# Varying an antibody against a DUF4156 domain-containing protein

The target is a DUF4156 domain-containing protein from Phycisphaerae: MRSFLAACTLAALSSCANPFLENYSGTRFPATEQAVILMEAPQDQSPIGRSAFIATQVLGDDEAIAAAQEVGANAVVWSKSYLNSTTDLTTRVQPVTSNTTTTIVGDVNAQVTTTQTDYQYIPETRTNHWWEYKAAFYRMPK

The starting antibody Fv, with heavy (HC) and light (LC) chains each numbered sequentially: VH: QVQLVQSGAEVKKPGSSVKVSCKASGGSFSNYSIHWVRQAPGQGLEWIGRIIPIIGATNYNQKFKGRATITADKSTSTAYMELSSLRSEDTAVYYCARLDFLDDRGLYYWGQGTLVTVSS VL: QIQLTQSPSSLSASVGDRVTITCSASSSVWDIYWYQQKPGKAPKAWIYYTDKLASGVPSRFSGSGSGTDYTLTISSLQPEDFATYYCQQEYLWYLTFGGGTKVEIK

Here is the predicted structure of the unmutated complex.
Amino acid sequence: MRSFLAACTLAALSSCANPFLENYSGTRFPATEQAVILMEAPQDQSPIGRSAFIATQVLGDDEAIAAAQEVGANAVVWSKSYLNSTTDLTTRVQPVTSNTTTTIVGDVNAQVTTTQTDYQYIPETRTNHWWEYKAAFYRMPK
Amino acid sequence: QVQLVQSGAEVKKPGSSVKVSCKASGGSFSNYSIHWVRQAPGQGLEWIGRIIPIIGATNYNQKFKGRATITADKSTSTAYMELSSLRSEDTAVYYCARLDFLDDRGLYYWGQGTLVTVSS
Amino acid sequence: QIQLTQSPSSLSASVGDRVTITCSASSSVWDIYWYQQKPGKAPKAWIYYTDKLASGVPSRFSGSGSGTDYTLTISSLQPEDFATYYCQQEYLWYLTFGGGTKVEIK
């Protein structure tokens, strides 16, 4: 719970992205207060919905549980498998600050310090690791 | 509407290679995988492998032991399957099929099939 | 690797008959997909998520099952239903197909 919510706050108040939820297909019910992770698909239950997607995010039980609760499931089984990597070229901006001090003519105790910030543009490479995620969501009987 | 159009029938000799194409039209070449499935005469369906074109990721049925190579060209919306070291038992109809991630209804769109005949 | 065993491998039936085809998995699966194939044609998606009909599939078709045992049922067989039916599953990224069930006119 704690780590998933902290990761989602980077999306600000506009949205909290959860790829399991964003890629959900199926029936929605009133949100549940709790959901559990199943280690394998139930023998005698059909899921209420599914999610399948590829992403570079590393997701776990917290994200699957949160999606389950939102869609009205009380159980979810999910898996991930590694696909490949891709490389992007990006630019990082780094500030560089300098100071200049000037003595005012005619007053040796009067000085002005000017601070200037410049920016460096540093080319970088970024490796993206792709994962395939799949989940099935259930309403298990009590 | 999504359509998958495959290249035409081929006659090949044992030991050679074949490359079958599958051109997608009527939809995005992203958010799905392209699968290759073959069917020998009078036999069932056999999965060969797949590609996810937007990232180039591939997975293969181990039965083909590195003989199959699946590629995609995003600029032409075309997937390819190459099978090398052909044997007579590779004689089959080769299908491409599309599986959508966001609406995973299985292999929903199929090409018309490409007959590959391996004979001396 | 999960194996799918379809039964029967073939059957003969008359128009109007109720037909049931089974698909047994070697271990529990999440879902079974069904495909219809007529001679000389590519397979068509028929049933997905075990019990959902693909677009254009008549309501006389139904799917059911869970765990390892799944069925496709035709409530009243029609002339256009004579075809071979394949079940399929996906484990991670591996797809496997059943051996097929050929439905023939009696």
């Amino acid at each position: 719970m704690r780590s998933f919510l902290a990761a989602c706050t980077l999306a600000a108040l506009s949205s909290c992205a959860n790829p399991f939820l964003e890629n959900y297909s199926g029936t929605r019910f009133p949100a549940t207060e709790q959901a559990v992770i199943l280690m394998e698909a139930p023998q005698d239950q059909s899921p209420i919905g599914r999610s399948a997607f590829i992403a570079t995010q590393v997701l776990g039980d917290d994200e699957a549980i949160a999606a389950a609760q939102e869609v009205g499931a009380n159980a979810v089984v999910w898996s991930k498998s590694y696909l490949n990597s891709t490389t992007d070229l990006t630019t990082r901006v780094q500030p560089v600050t300098s100071n200049t001090t000037t003595t005012i003519v005619g007053d040796v105790n009067a000085q002005v310090t000017t601070t200037q910030t410049d920016y460096q543009y540093i080319p970088e490479t970024r490796t993206n690791h792709w994962w395939e995620y799949k989940a099935a969501f259930y309403r298990m009987p009590k | 509407q999504v359509q998958l159009v495959q290249s035409g029938a081929e006659v090949k000799k044992p030991g050679s290679s074949v490359k079958v194409s599958c051109k997608a039209s009527g939809g995005s070449f992203s958010n799905y995988s392209i699968h290759w499935v073959r069917q020998a005469p009078g036999q069932g369906l056999e999965w060969i492998g797949r590609i996810i074109p937007i990232i180039g990721a591939t997975n293969y049925n181990q039965k083909f032991k590195g003989r199959a190579t699946i590629t995609a060209d995003k600029s032409t919306s075309t997937a390819y399957m190459e099978l090398s070291s052909l044997r007579s038992e590779d004689t089959a109809v080769y299908y491409c099929a599309r599986l959508d991630f966001l609406d995973d209804r299985g292999l929903y769109y199929w090409g018309q099939g490409t007959l590959v005949t391996v004979s001396s | 690797q999960i194996q799918l065993t379809q039964s029967p491998s073939s059957l003969s039936a008359s128009v109007g008959d109720r037909v049931t085809i089974t698909c047994s998995a070697s271990s529990s699966v999440w879902d079974i997909y069904w495909y219809q194939q007529k001679p000389g044609k590519a397979p068509k998606a028929w049933i997905y998520y075990t019990d959902k009909l693909a677009s254009g599939v008549p309501s006389r078709f139904s799917g059911s099952g869970s765990g390892t045992d799944y069925t496709l049922t035709i409530s009243s067989l029609q002339p256009e239903d004579f075809a071979t039916y394949y079940c399929q599953q996906e484990y991670l990224w591996y797809l496997t197909f059943g051996g097929g069930t050929k439905v023939e006119i009696k």

All structures and binding outcomes here are computed predictions rather than measurements.

## Round 1: HC Phe101 to Gly

What happens when this CDR-H3 position loses its side chain? The variant ranks about the same, so the start remains the reference, the best design so far. Phe101 rests against target Ile54, while Gly makes no lasting contact, suggesting that the ring contributes little.

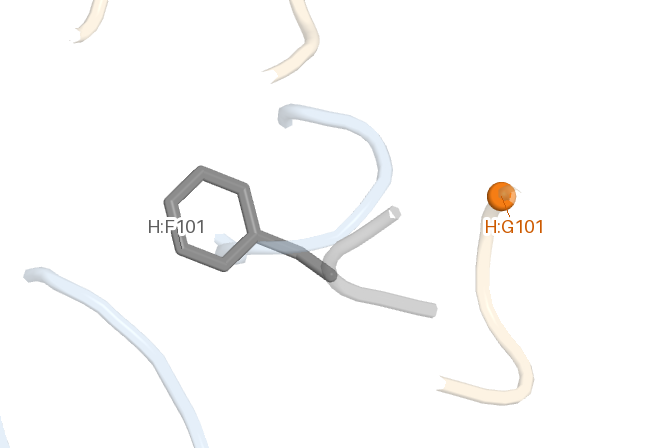
HC Phe101 to Gly, with the old binder laid onto the new pose, old side chains gray, new ones orange and target residues blue, though none is close enough to draw here. Each close-up shows one of several predicted models, with close polar atoms joined by dashes; the text follows the consensus of the predictions, so the two can differ.

## Round 2: HC Phe101 to Ile

How does a branched hydrophobe fare there? Ile ranks far higher and enters the reference. It keeps target Ile54 and adds target Phe53, which HC Leu102 now meets too, although HC Ile55 loses target Ile54. Its compact shape probably fits this nonpolar patch better than the ring.

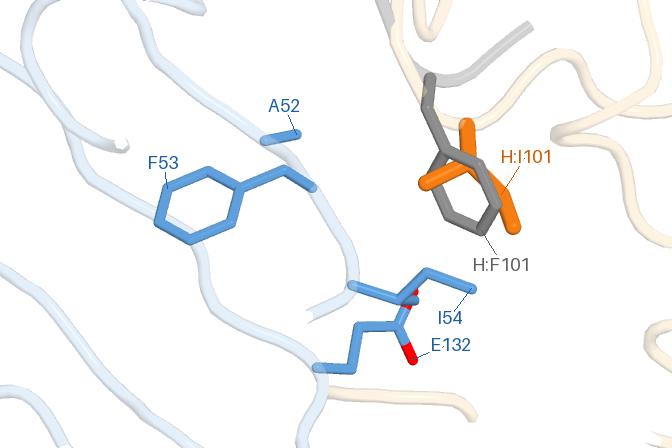
HC Phe101 to Ile, with target Ala52, Phe53, Ile54 and Glu132.

## Round 3: LC Trp30 to Arg, LC Glu90 to Asp

What about adding a charge in CDR-L1 and shortening an acid in CDR-L3? The pair comes out far behind in the prediction and is dropped. Trp30 spreads over target Ala41, Val77, Trp78 and Lys134 through Ala136. Arg packs only against target Val77 and Ala136, hydrogen-bonding to Ser79 and the Lys134 backbone. Asp90 keeps the salt bridge to target Lys134, so lost aromatic packing is a plausible, though unisolated, cause.

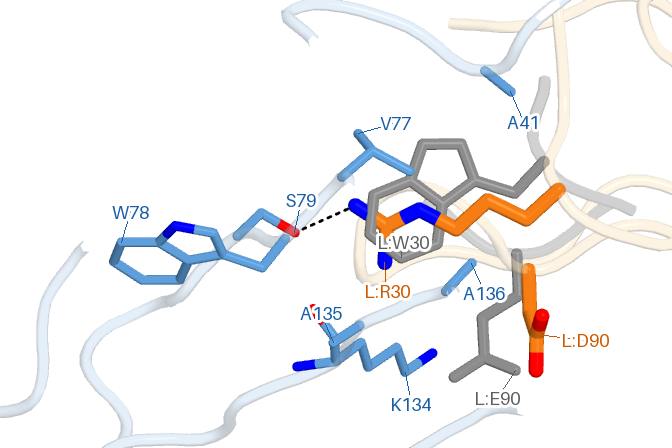
LC Trp30 to Arg and Glu90 to Asp, with target Val77, Ser79, Lys134 and Ala136.

## Round 4: HC Asn59 to Pro, LC Trp30 to Tyr

How does a smaller CDR-L1 ring combine with proline in CDR-H2? This variant ranks far lower, leaving the reference unchanged. Asn59 only grazes target Leu83, whereas Trp30 packs broadly. The variant cannot be placed reliably, so contacts cannot distinguish backbone strain from reduced packing.

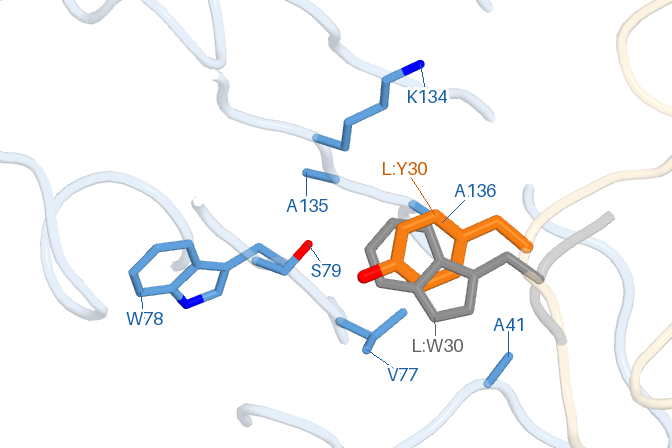
LC Trp30 to Tyr, with target Ala41, Val77, Trp78 and Lys134.

## Round 5: HC Ile101 to His, LC Leu92 to Asp

What if both CDR3 loops become more polar? That is expected to hurt greatly, and neither mutation stays. His101 gives up the packing on target Phe53 and Ile54, perhaps being too polar for them. Position 92 trades a backbone hydrogen bond to target Lys134 for a hydrogen bond to target Ser81. Either change could contribute.

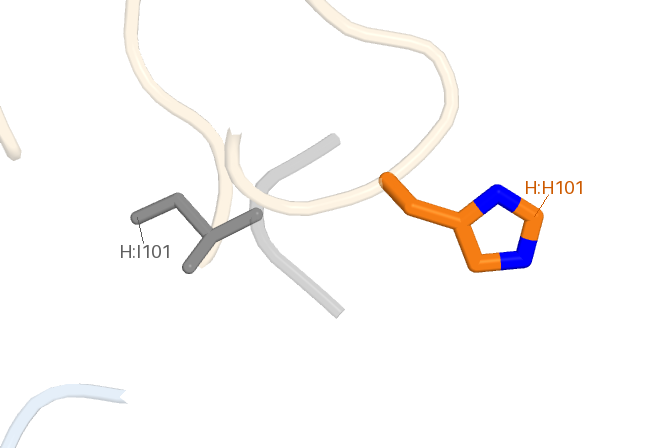
HC Ile101 to His, with the old binder laid onto the new pose and no target residue near enough to draw.

## Round 6: HC Ile55 to Ser

What does a small hydroxyl side chain do in CDR-H2? Ser ranks lower, so Ile remains. Ile55 lies against target Leu83 and Trp130, with a backbone hydrogen bond to Asn84. In an altered pose, Ser touches target Tyr82 and Leu83 and bonds to the Tyr82 backbone. Hydrophobic bulk reaching target Trp130 may steady the reference pose.

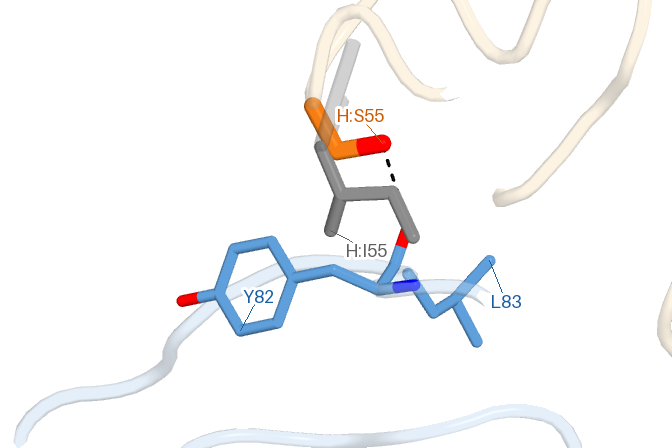
HC Ile55 to Ser near target Tyr82 and Leu83, with the old binder laid onto the new pose.

## Round 7: HC Arg50 to Tyr, HC Ile52 to Leu

Suppose CDR-H2 loses a charge and reshapes a hydrophobe: what follows? The design falls far behind in the prediction and is set aside. In the reference, HC Arg50 forms a salt bridge with target Glu132, and HC Ile52 touches target Ile54 and Leu83. Tyr cannot supply that charge, but without a dependable pose the cause stays open.

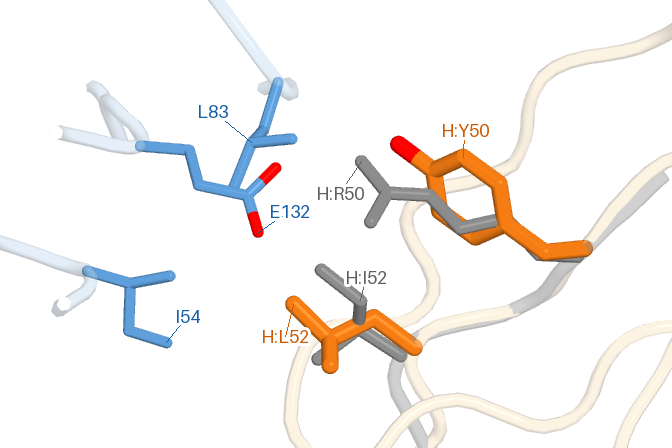
HC Arg50 to Tyr and Ile52 to Leu, with target Ile54, Leu83 and Glu132.

## Round 8: HC Ala57 to Gln, HC Asn59 to Ser

What if one CDR-H2 residue grows while another shrinks? The pair ranks far lower and is discarded. Ala57 sits against target Leu83 and Asn84, and Asn59 brushes that same leucine. Gln may crowd this strand, although no trustworthy pose emerges to show it.

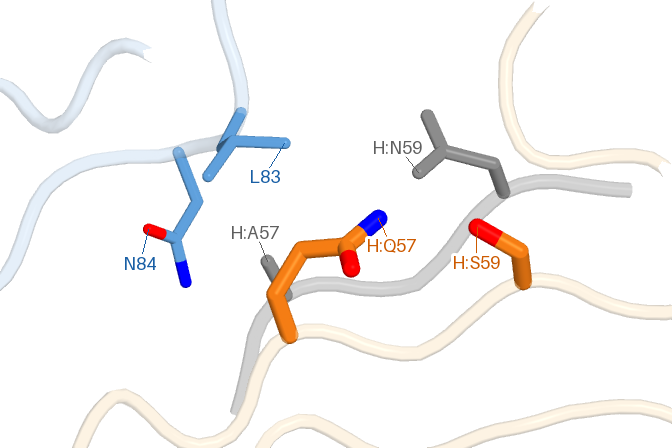
HC Ala57 to Gln and Asn59 to Ser, with target Leu83 and Asn84.

## Round 9: LC Leu92 to Asn, LC Trp93 to Leu

How does CDR-L3 take an amide beside a smaller hydrophobe? Together they come out ahead in the prediction and join the reference. Leu92's backbone bond to target Lys134 goes, and Asn92 takes over Trp93's hydrogen bond to target Ser81. Leu93 nestles against target Ser81, Leu83 and Glu132. This arrangement apparently outweighs losing the salt bridge between HC Arg50 and target Glu132.

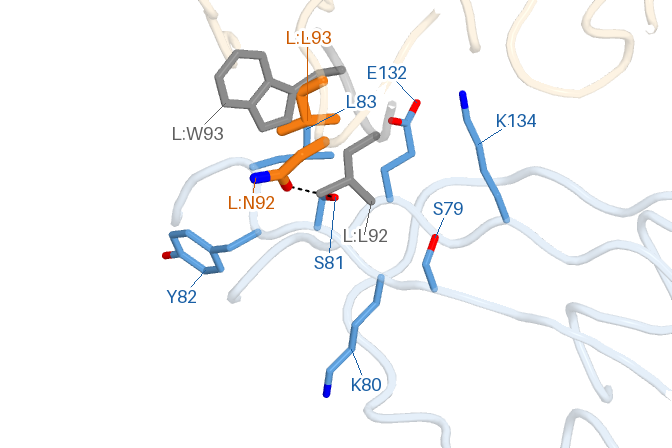
LC Leu92 to Asn and Trp93 to Leu, with target Ser81, Leu83, Glu132 and Lys134.

## Round 10: LC Tyr49 to Glu, LC Leu93 to Lys

What do new charges in CDR-L2 and CDR-L3 bring? They are expected to hurt, and the reference stands. Glu49 retains Tyr's packing on target Arg50 and adds a salt bridge and backbone hydrogen bond, but LC Lys52 now brings a like charge near that arginine. Lys93 keeps target Ser81 and Leu83 while losing Glu132, which pairs with HC Arg50 again. Extra salt bridges do not guarantee stronger predicted binding.

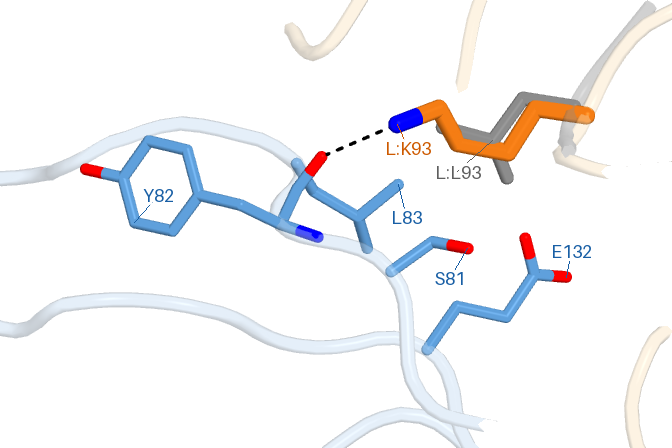
LC Leu93 to Lys, with target Ser81, Tyr82, Leu83 and Glu132.

## Round 11: HC Leu102 to Val

Does shortening this CDR-H3 side chain matter? Val ranks about level, and Leu stays. Leu contacts target Phe4 and Phe53, whereas Val merely skims target Asn23 and Ala52, so Leu's packing seems dispensable.

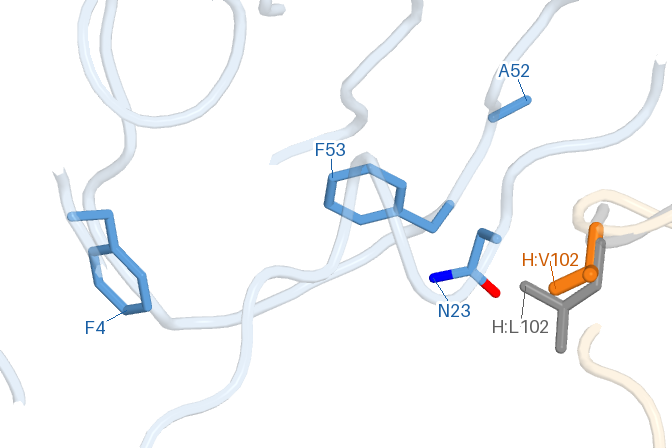
HC Leu102 to Val, with target Phe4, Asn23, Ala52 and Phe53.

## Round 12: HC Ala57 to Leu

How does extra nonpolar bulk fare in CDR-H2? Leu ranks far lower and is not kept. Ala fits against target Leu83 and Asn84, while the Leu variant has no reliable placement. Alongside the Gln result, this suggests limited room.

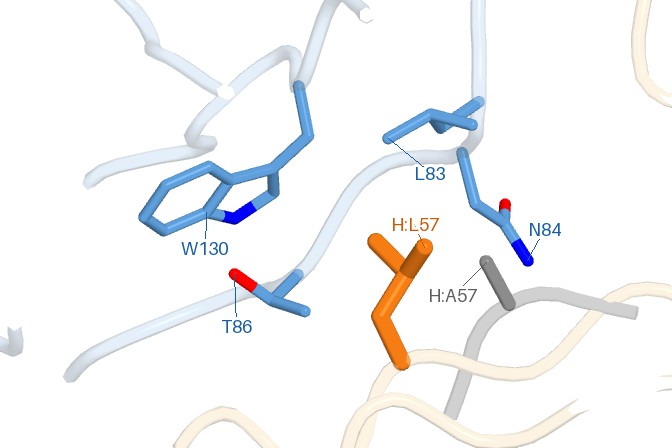
HC Ala57 to Leu, with target Leu83, Asn84, Thr86 and Trp130.

## Round 13: HC Ile55 to Asp, LC Tyr49 to Arg

What about an acid in CDR-H2 and a base in CDR-L2? These land far behind in the prediction, so both are dropped. Asp replaces a hydrophobe touching target Leu83 and Trp130, and Arg replaces a ring touching target Arg50. Charge burial and repulsion are both plausible, but the pose is too uncertain to tell.

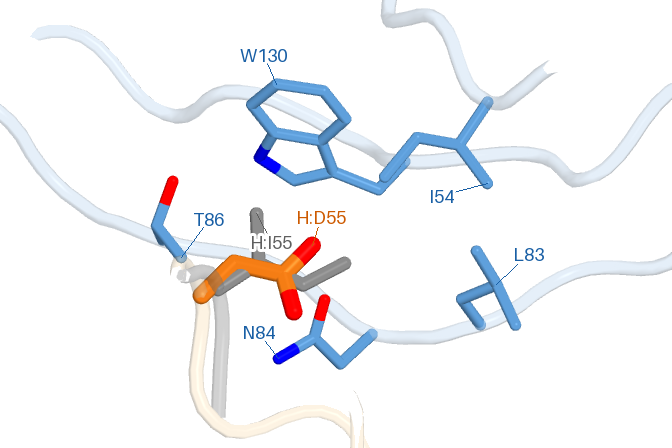
HC Ile55 to Asp, laid onto the earlier design's pose, with target Leu83, Asn84 and Trp130.

## Round 14: HC Leu102 to Tyr, HC Asp104 to Pro

How does CDR-H3 respond to an aromatic ring and a proline? The combination is expected to help and becomes the reference. Tyr102 keeps target Phe53 but not Phe4. Asp104 only brushes target Lys134, whereas Pro rests on target Ala52. Framework LC Ser66 gains a hydrogen bond to target Gln43, and HC Ile101 loses target Ile54. Aromatic packing or a stiffer loop could explain the gain.

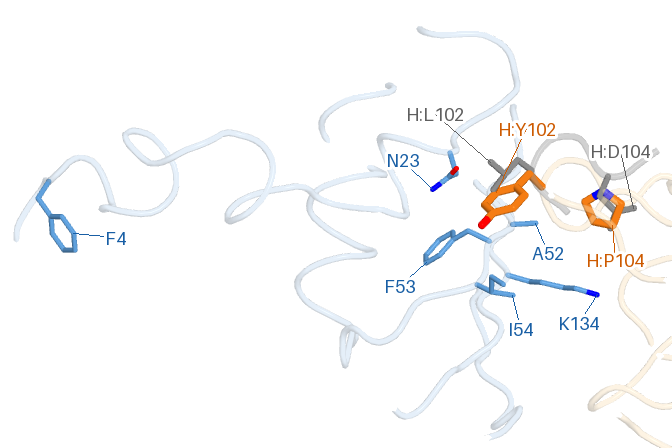
HC Leu102 to Tyr and Asp104 to Pro, with target Phe4, Ala52, Phe53 and Lys134.

## Round 15: HC Tyr102 to Phe, LC Asn92 to Arg

What if CDR-H3 sheds a hydroxyl while CDR-L3 gains a charge? The variant ranks about the same, and the reference holds. Phe102 still meets target Phe53, though HC Ile101 no longer does, and Arg92 just grazes target Ser81 instead of bonding to it. The contacts do not explain why these losses cost so little.

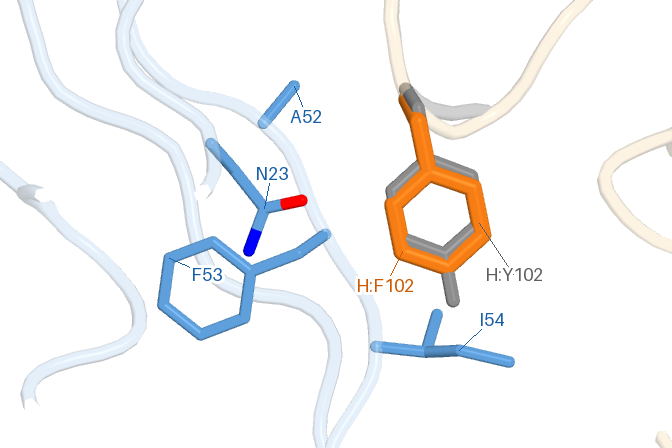
HC Tyr102 to Phe, with target Asn23, Ala52, Phe53 and Ile54.

## The resulting design

The best design carries HC Ile101, Tyr102 and Pro104 with LC Asn92 and Leu93. It ranks far higher than the start, and its interface is confidently predicted.

Its sequence: VH: QVQLVQSGAEVKKPGSSVKVSCKASGGSFSNYSIHWVRQAPGQGLEWIGRIIPIIGATNYNQKFKGRATITADKSTSTAYMELSSLRSEDTAVYYCARLDIYDPRGLYYWGQGTLVTVSS VL: QIQLTQSPSSLSASVGDRVTITCSASSSVWDIYWYQQKPGKAPKAWIYYTDKLASGVPSRFSGSGSGTDYTLTISSLQPEDFATYYCQQEYNLYLTFGGGTKVEIK

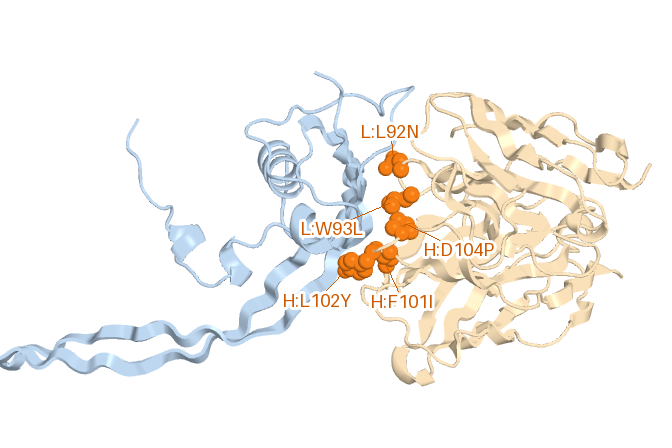
The final complex, with the target pale blue, the binder pale orange and side chains differing from the start as orange spheres.

## What this target wants

The predictions favor well-fitted nonpolar side chains along the target's strands. Near target Ala52 and Phe53, they favor branched HC Ile101, the clearest single gain, plus an aromatic HC residue 102 paired with Pro104. Around target Leu83, they favor hydrophobic HC Ile55, small HC Ala57, and LC Leu93 paired with Asn92. HC Ile52 also packs there.

LC Trp30 supplies broad packing around target Val77 and Trp78, and LC Tyr49 lies against target Arg50, though neither is varied alone. LC Asp31 and Glu90 form salt bridges with target Arg50 and Lys134, respectively.

The predictions argue against bulk at HC 57 and small polar residues at HC 55. Less directly, they discourage replacing LC Trp30 or trading nonpolar packing for charge.